Designing a minibinder against Roseomonas Hcp

The starting design is a 93-residue minibinder that lays its first and seventh strands against Hcp, the tube protein of the type VI secretion system of Roseomonas. Every structure and outcome here is computed, and none is measured.

Target sequence: MPILLVIAGVTGNCAIAGYEDWLALNDFSWGGTRGTLQQRTAENRSISTLAVAPQLRAIKLSRESDDLTPDLWTLMLSMSKKWMEVIWLRTGTDGPTPYLKLTLENALITSMGEAAEGGSPVETITITYEKLTLTVINVGNDFGGAQDVVTYDLPGARRA

Starting binder: GKQVFRFEANGKTIRITIRQSRNSKGHWDVKVRIEVEDDDGDEDVRNVNFNDLDAGDSETFDFRLGDFTFTVSADVSDKDGKLINEITIEFAQ

Binder strand 7 pairs through backbone hydrogen bonds with the target strand from L132 to N138, while the binder's N-terminal stretch pairs with the target from D148 to Y152. Binder F5 rests on target L100, L134, V136 and Y152, and binder F7 on target W30 and L154. Each candidate makes replacements in the binder and is compared with the baseline, the best design so far.

1. R6E with E8P far outperforms the starting design in silico. The binder gives up salt bridges to target D153 and R57, and position 6 loses its backbone bond to target Y152. In exchange, P8 packs on target W30 and R57 and bonds to the R57 backbone, while binder F7 gains target L132 and L134. Better nonpolar packing may outweigh the lost charge pairs. Both replacements enter the baseline.

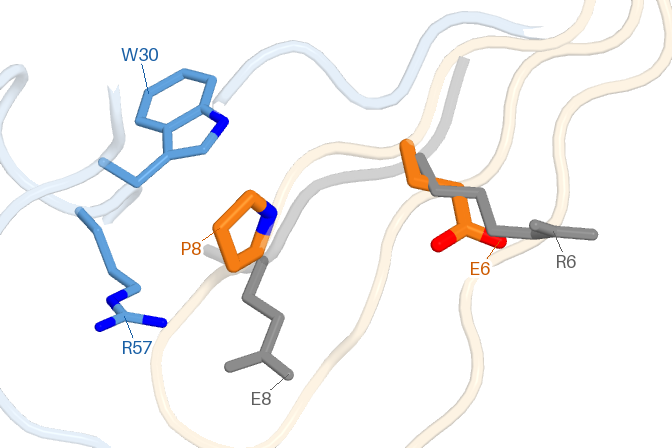
R6E and E8P near target W30 and R57, with the old binder laid onto the new pose, old side chains in gray, new ones in orange and target residues in blue. These views use one predicted model apiece and draw its polar contacts as dashes; the text goes by what most predictions agree on, which may be fewer bonds.

2. F7A with I14F is computed to be unfavorable. Alanine keeps none of the contacts that binder F7 made with target W30, L132, L134 and L154. The binder shifts and its new F14, on strand 2, reaches target L154, apparently without making up for the missing ring.

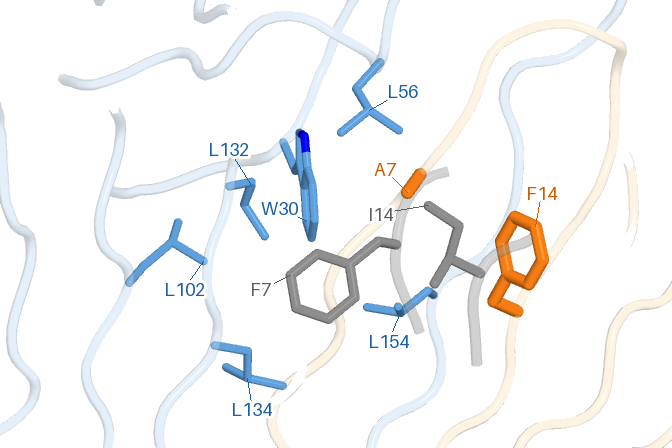
F7A and I14F with target W30, L132, L134 and L154.

3. The candidate carrying A9Q and E90D underperforms in silico. Binder Q9 gains packing on target L56 and R57, and binder D90 keeps the salt bridge to target K131 while adding a hydrogen bond to T133. However, binder P8 and N10 lose backbone bonds, which may cost more than the new contacts return.

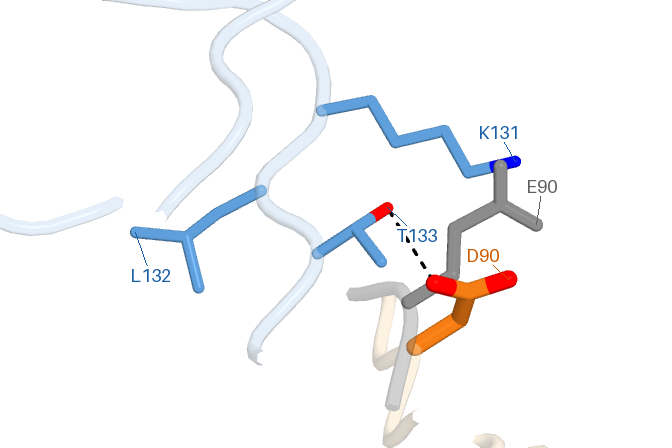
E90D beside target K131, L132 and T133.

4. P8S with A9F is computed to be strongly unfavorable. No reliable pose emerges, so there are no new contacts to read. The pair removes the proline that lay on target W30 and R57 and puts a bulky ring beside it on strand 1; either could be responsible.

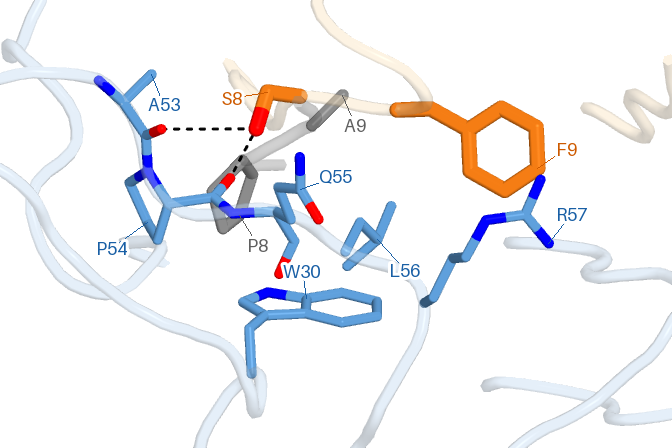
P8S and A9F near target W30 and the stretch from A53 to R57.

5. F7D and P8Q together underperform the baseline in silico. Both polar side chains only graze the target, near Q55, and in the shifted pose binder F5 loses target L100, L134 and V136. A carboxylate is probably a poor substitute for a ring on this nonpolar surface.

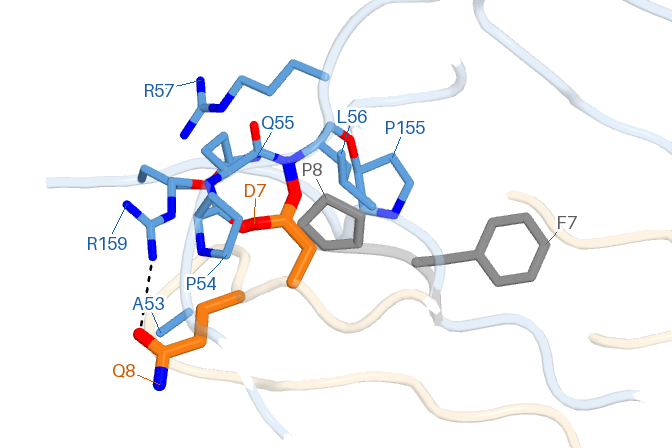
F7D and P8Q near target Q55, L56, R57 and R159, with the old binder laid onto the new pose.

6. Combining P8E with T71S is computed to be highly unfavorable. The binder finds no dependable placement. Binder T71, on strand 6, had no steady target contact, so suspicion falls on losing the proline's packing. Yet the starting design docks with glutamate at position 8, so the surrounding sequence must also matter.

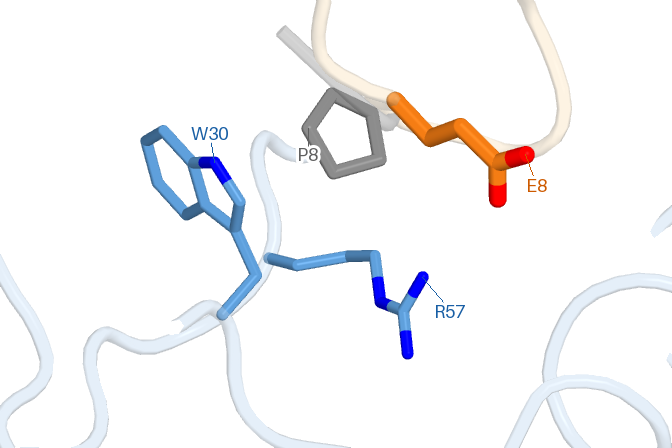
P8E near target W30 and R57, with the variant laid onto the earlier pose.

7. F7S with R22E underperforms by a wide margin in silico. Again the pose is unresolved. Serine removes the ring from the nonpolar patch, while glutamate replaces a binder arginine that bonded to the backbone of target G140 and lay against N141 and the acidic D142. Both losses could contribute.

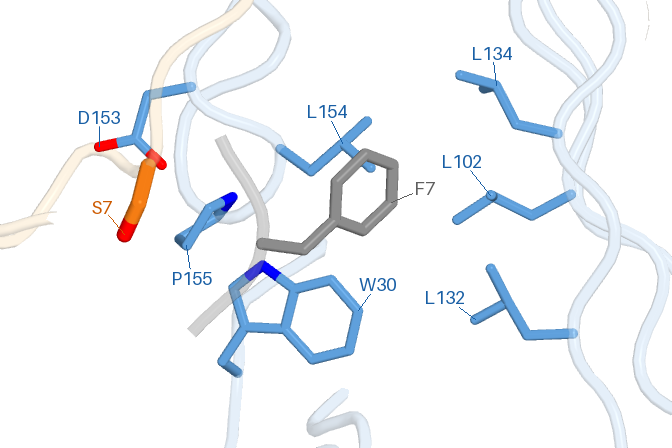
F7S near target W30, L132, L134 and L154, with the variant laid onto the earlier pose.

8. On strand 7, I84T with T88S is computed to be unfavorable. Binder T84 still touches target V139, though with less nonpolar surface, and binder S88 gains a hydrogen bond to target T135. Binder F7 and P8 lose some packing on the other strand, which the local changes do not readily explain.

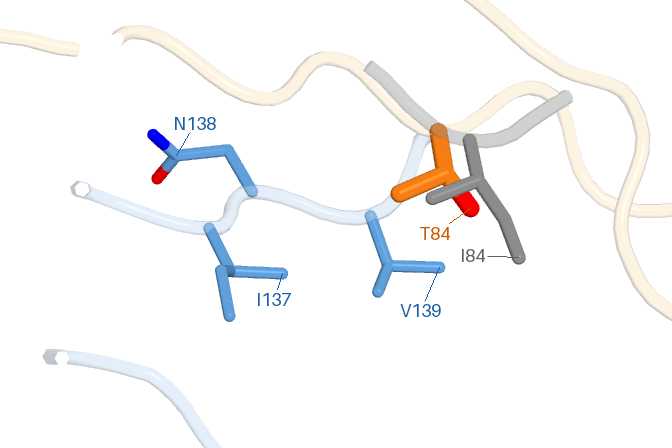
I84T beside target I137, N138 and V139.

9. E86V alone outperforms the baseline in silico. Both the old and new side chains pack on target I137, but valine offers an uncharged, branched partner and suits a β-strand. That plausibly explains the gain, which comes despite a shift that costs binder P8 and N10 their backbone bonds. V86 is carried forward.

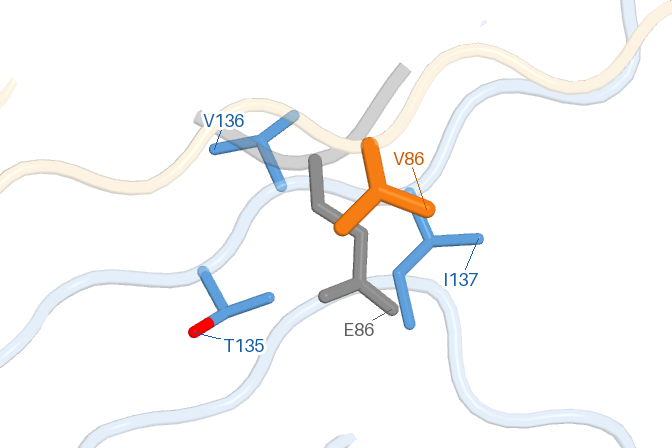
E86V beside target T135, V136 and I137.

10. Q20S with F91M is computed to be favorable. Binder position 20 loses its hydrogen bond to target N138, and position 91 keeps its backbone bond to target L132 but no longer packs there. The pose shifts, and binder D39 gains a salt bridge to target R34. These contacts do not clearly account for the improvement. Both replacements join the baseline.

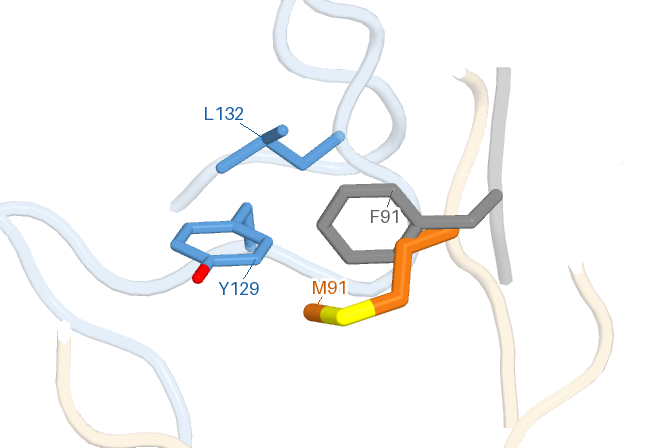
F91M near target Y129 and L132.

11. The pair I89N and E90I falls far short of the baseline in silico. The binder adopts a different pose, with the backbone bond to target L134 passing from position 89 to 90. Binder N89 bonds to target T135, and the salt bridge to target K131 disappears. Strand 7 seems to have slipped out of register.

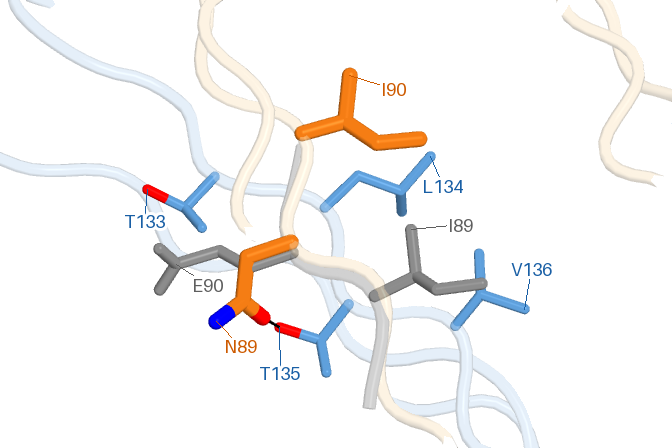
I89N and E90I along target T133 to V136, with the old binder laid onto the new pose.

12. K2P makes no appreciable difference in silico. By now this binder lysine only brushes target T151, and proline makes no lasting contact, so little is at stake. The baseline stays as it is.

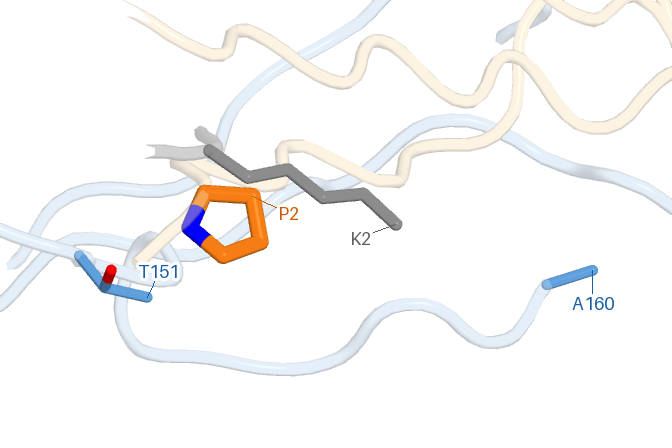
K2P near target T151 and A160.

13. Q3I is computed to be unfavorable. Binder Q3 hydrogen-bonded to target N138 and packed on Y152; isoleucine keeps Y152 and adds V136 but cannot make that bond. The polar amide may suit this spot better, although binder S20 picks up a bond to target N138.

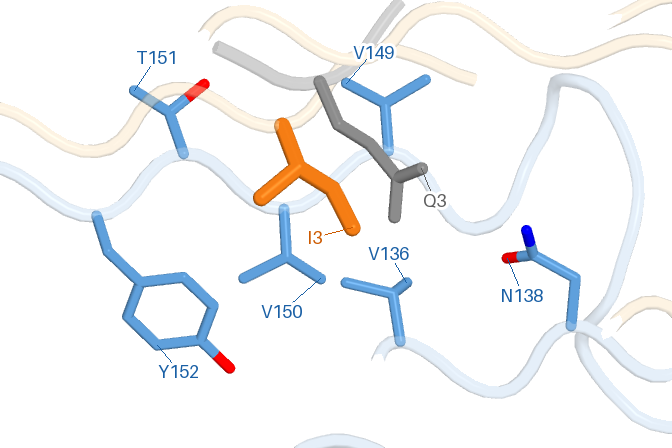
Q3I among target V136, N138 and Y152.

14. With V4R and F7L, the candidate underperforms in silico. Binder position 4 makes only glancing contact before and after. Leucine still packs on target W30, but the pose shifts and binder Q93 loses its hydrogen bond to target R57. An aromatic ring may be the better partner for the tryptophan.

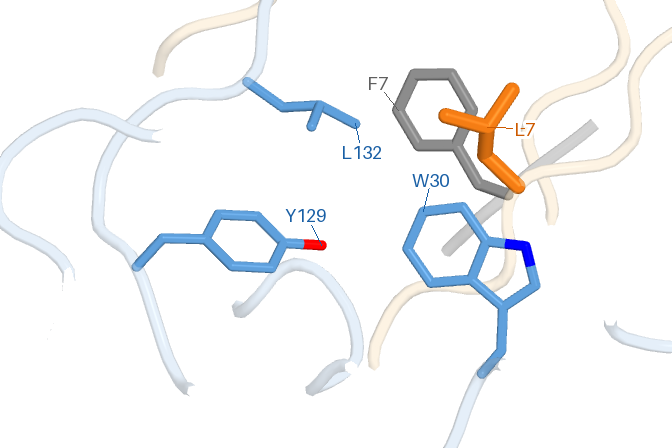
F7L near target W30, Y129 and L132.

15. A9V with D39Y is computed to be markedly unfavorable. As the binder shifts, position 9 moves from target R57 to P54, Q55 and L56. Loop residue 39 trades its salt bridge with target R34 for packing on T49, and binder Q93 releases target R57. Losing both links to the arginines may outweigh the backbone pairing regained at the binder's N-terminus.

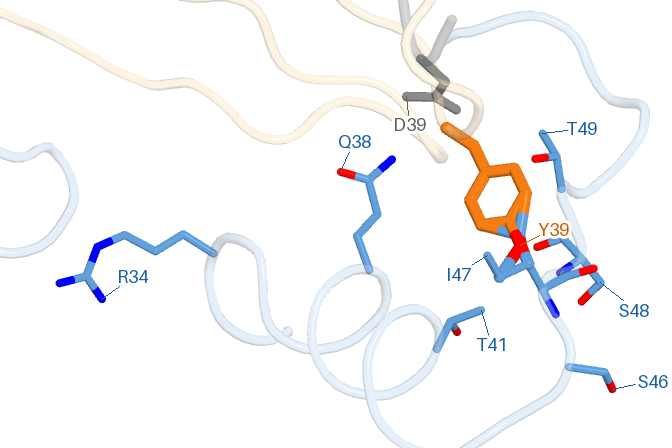
D39Y near target R34 and T49.

16. E6I with F7L underperforms the baseline in silico. Binder position 6 remains marginal, while L7 packs on target W30 and L154. In the shifted pose, binder A92 loses target K131 and binder Q93 loses target R57. Leucine has now fared worse alongside two different replacements, which points toward, without proving, a preference for phenylalanine.

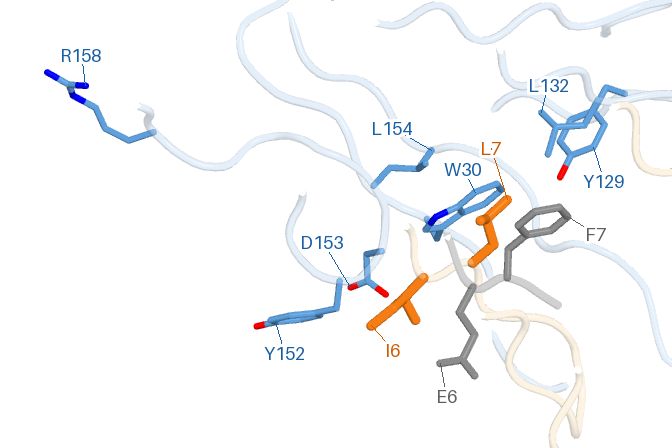
E6I and F7L near target W30, Y152 and L154.

17. K2P with E90L outperforms the baseline in silico. Since K2P alone was neutral, E90L is the likely source of the gain. Binder E90 formed a salt bridge with target K131 but also sat near the like-charged target E105. Leucine barely contacts the target, so relief of that repulsion may be the benefit, and binder N85 gains a hydrogen bond to target N138. Isoleucine also removed the charge in candidate 11, but came with I89N and a changed pose. Both replacements are kept.

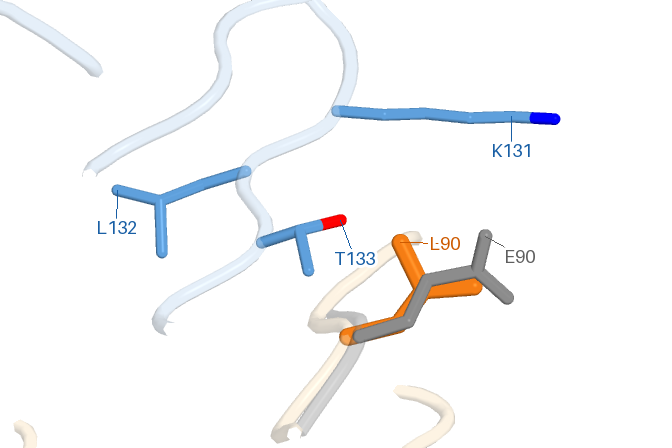
E90L beside target K131, L132 and T133.

18. Q3G with F5N is computed to be very unfavorable. Binder position 3 has little contact either way, but asparagine retains none of the packing of F5 on target L100, L134, V136 and L154. The binder shifts and loses hydrogen bonds to target R57 and N138. Uncovering the nonpolar patch is a likely cause, though glycine may also loosen strand 1.

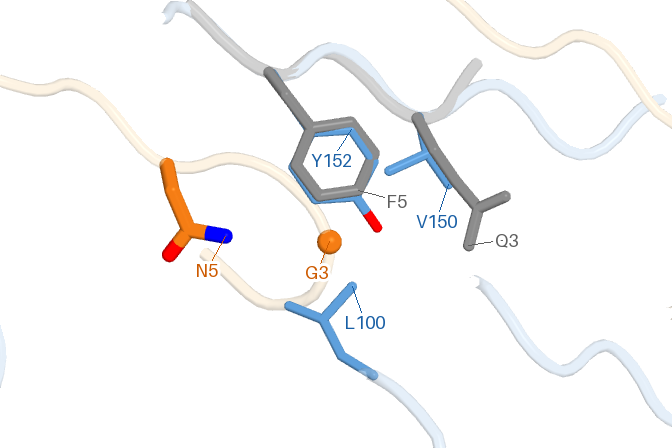
Q3G and F5N near target L100, V150 and Y152, with the old binder laid onto the new pose.

The best design is candidate 17, which carries K2P, R6E, E8P, Q20S, E86V, E90L and F91M. It far outperforms the starting design in silico, and its interface is predicted with confidence.

Final binder: GPQVFEFPANGKTIRITIRSSRNSKGHWDVKVRIEVEDDDGDEDVRNVNFNDLDAGDSETFDFRLGDFTFTVSADVSDKDGKLINVITILMAQ

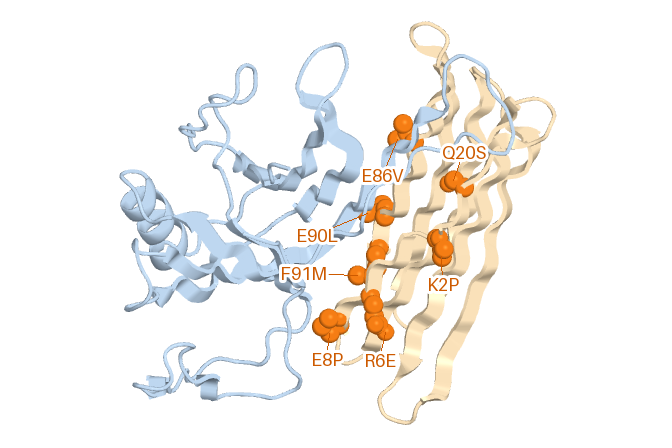
The final complex, with the target in pale blue, the binder in pale orange and side chains that differ from the start as orange spheres.

The predictions favor a binder whose strand 7 pairs in register with the target, through backbone bonds from binder positions 83, 85, 87, 89 and 91 to target G140, N138, V136, L134 and L132. Along this strand they favor branched nonpolar side chains, with binder I84 on target V139 and V86 on target I137, and leucine over an acidic residue at position 90.

On strand 1, the models favor phenylalanine at binder position 5, covering target L100, L134, V136 and L154, and at position 7, against target W30. Proline at 8 and alanine at 9 also fare best, although these four positions were only changed in pairs of replacements. Polar partners suit the rim, with binder N10 and Q93 at target R57, binder D39 at target R34, and binder N85 at target N138. The predictions argue against small or polar substitutes for either phenylalanine, isoleucine at binder position 3, and changes that move strand 7 out of register.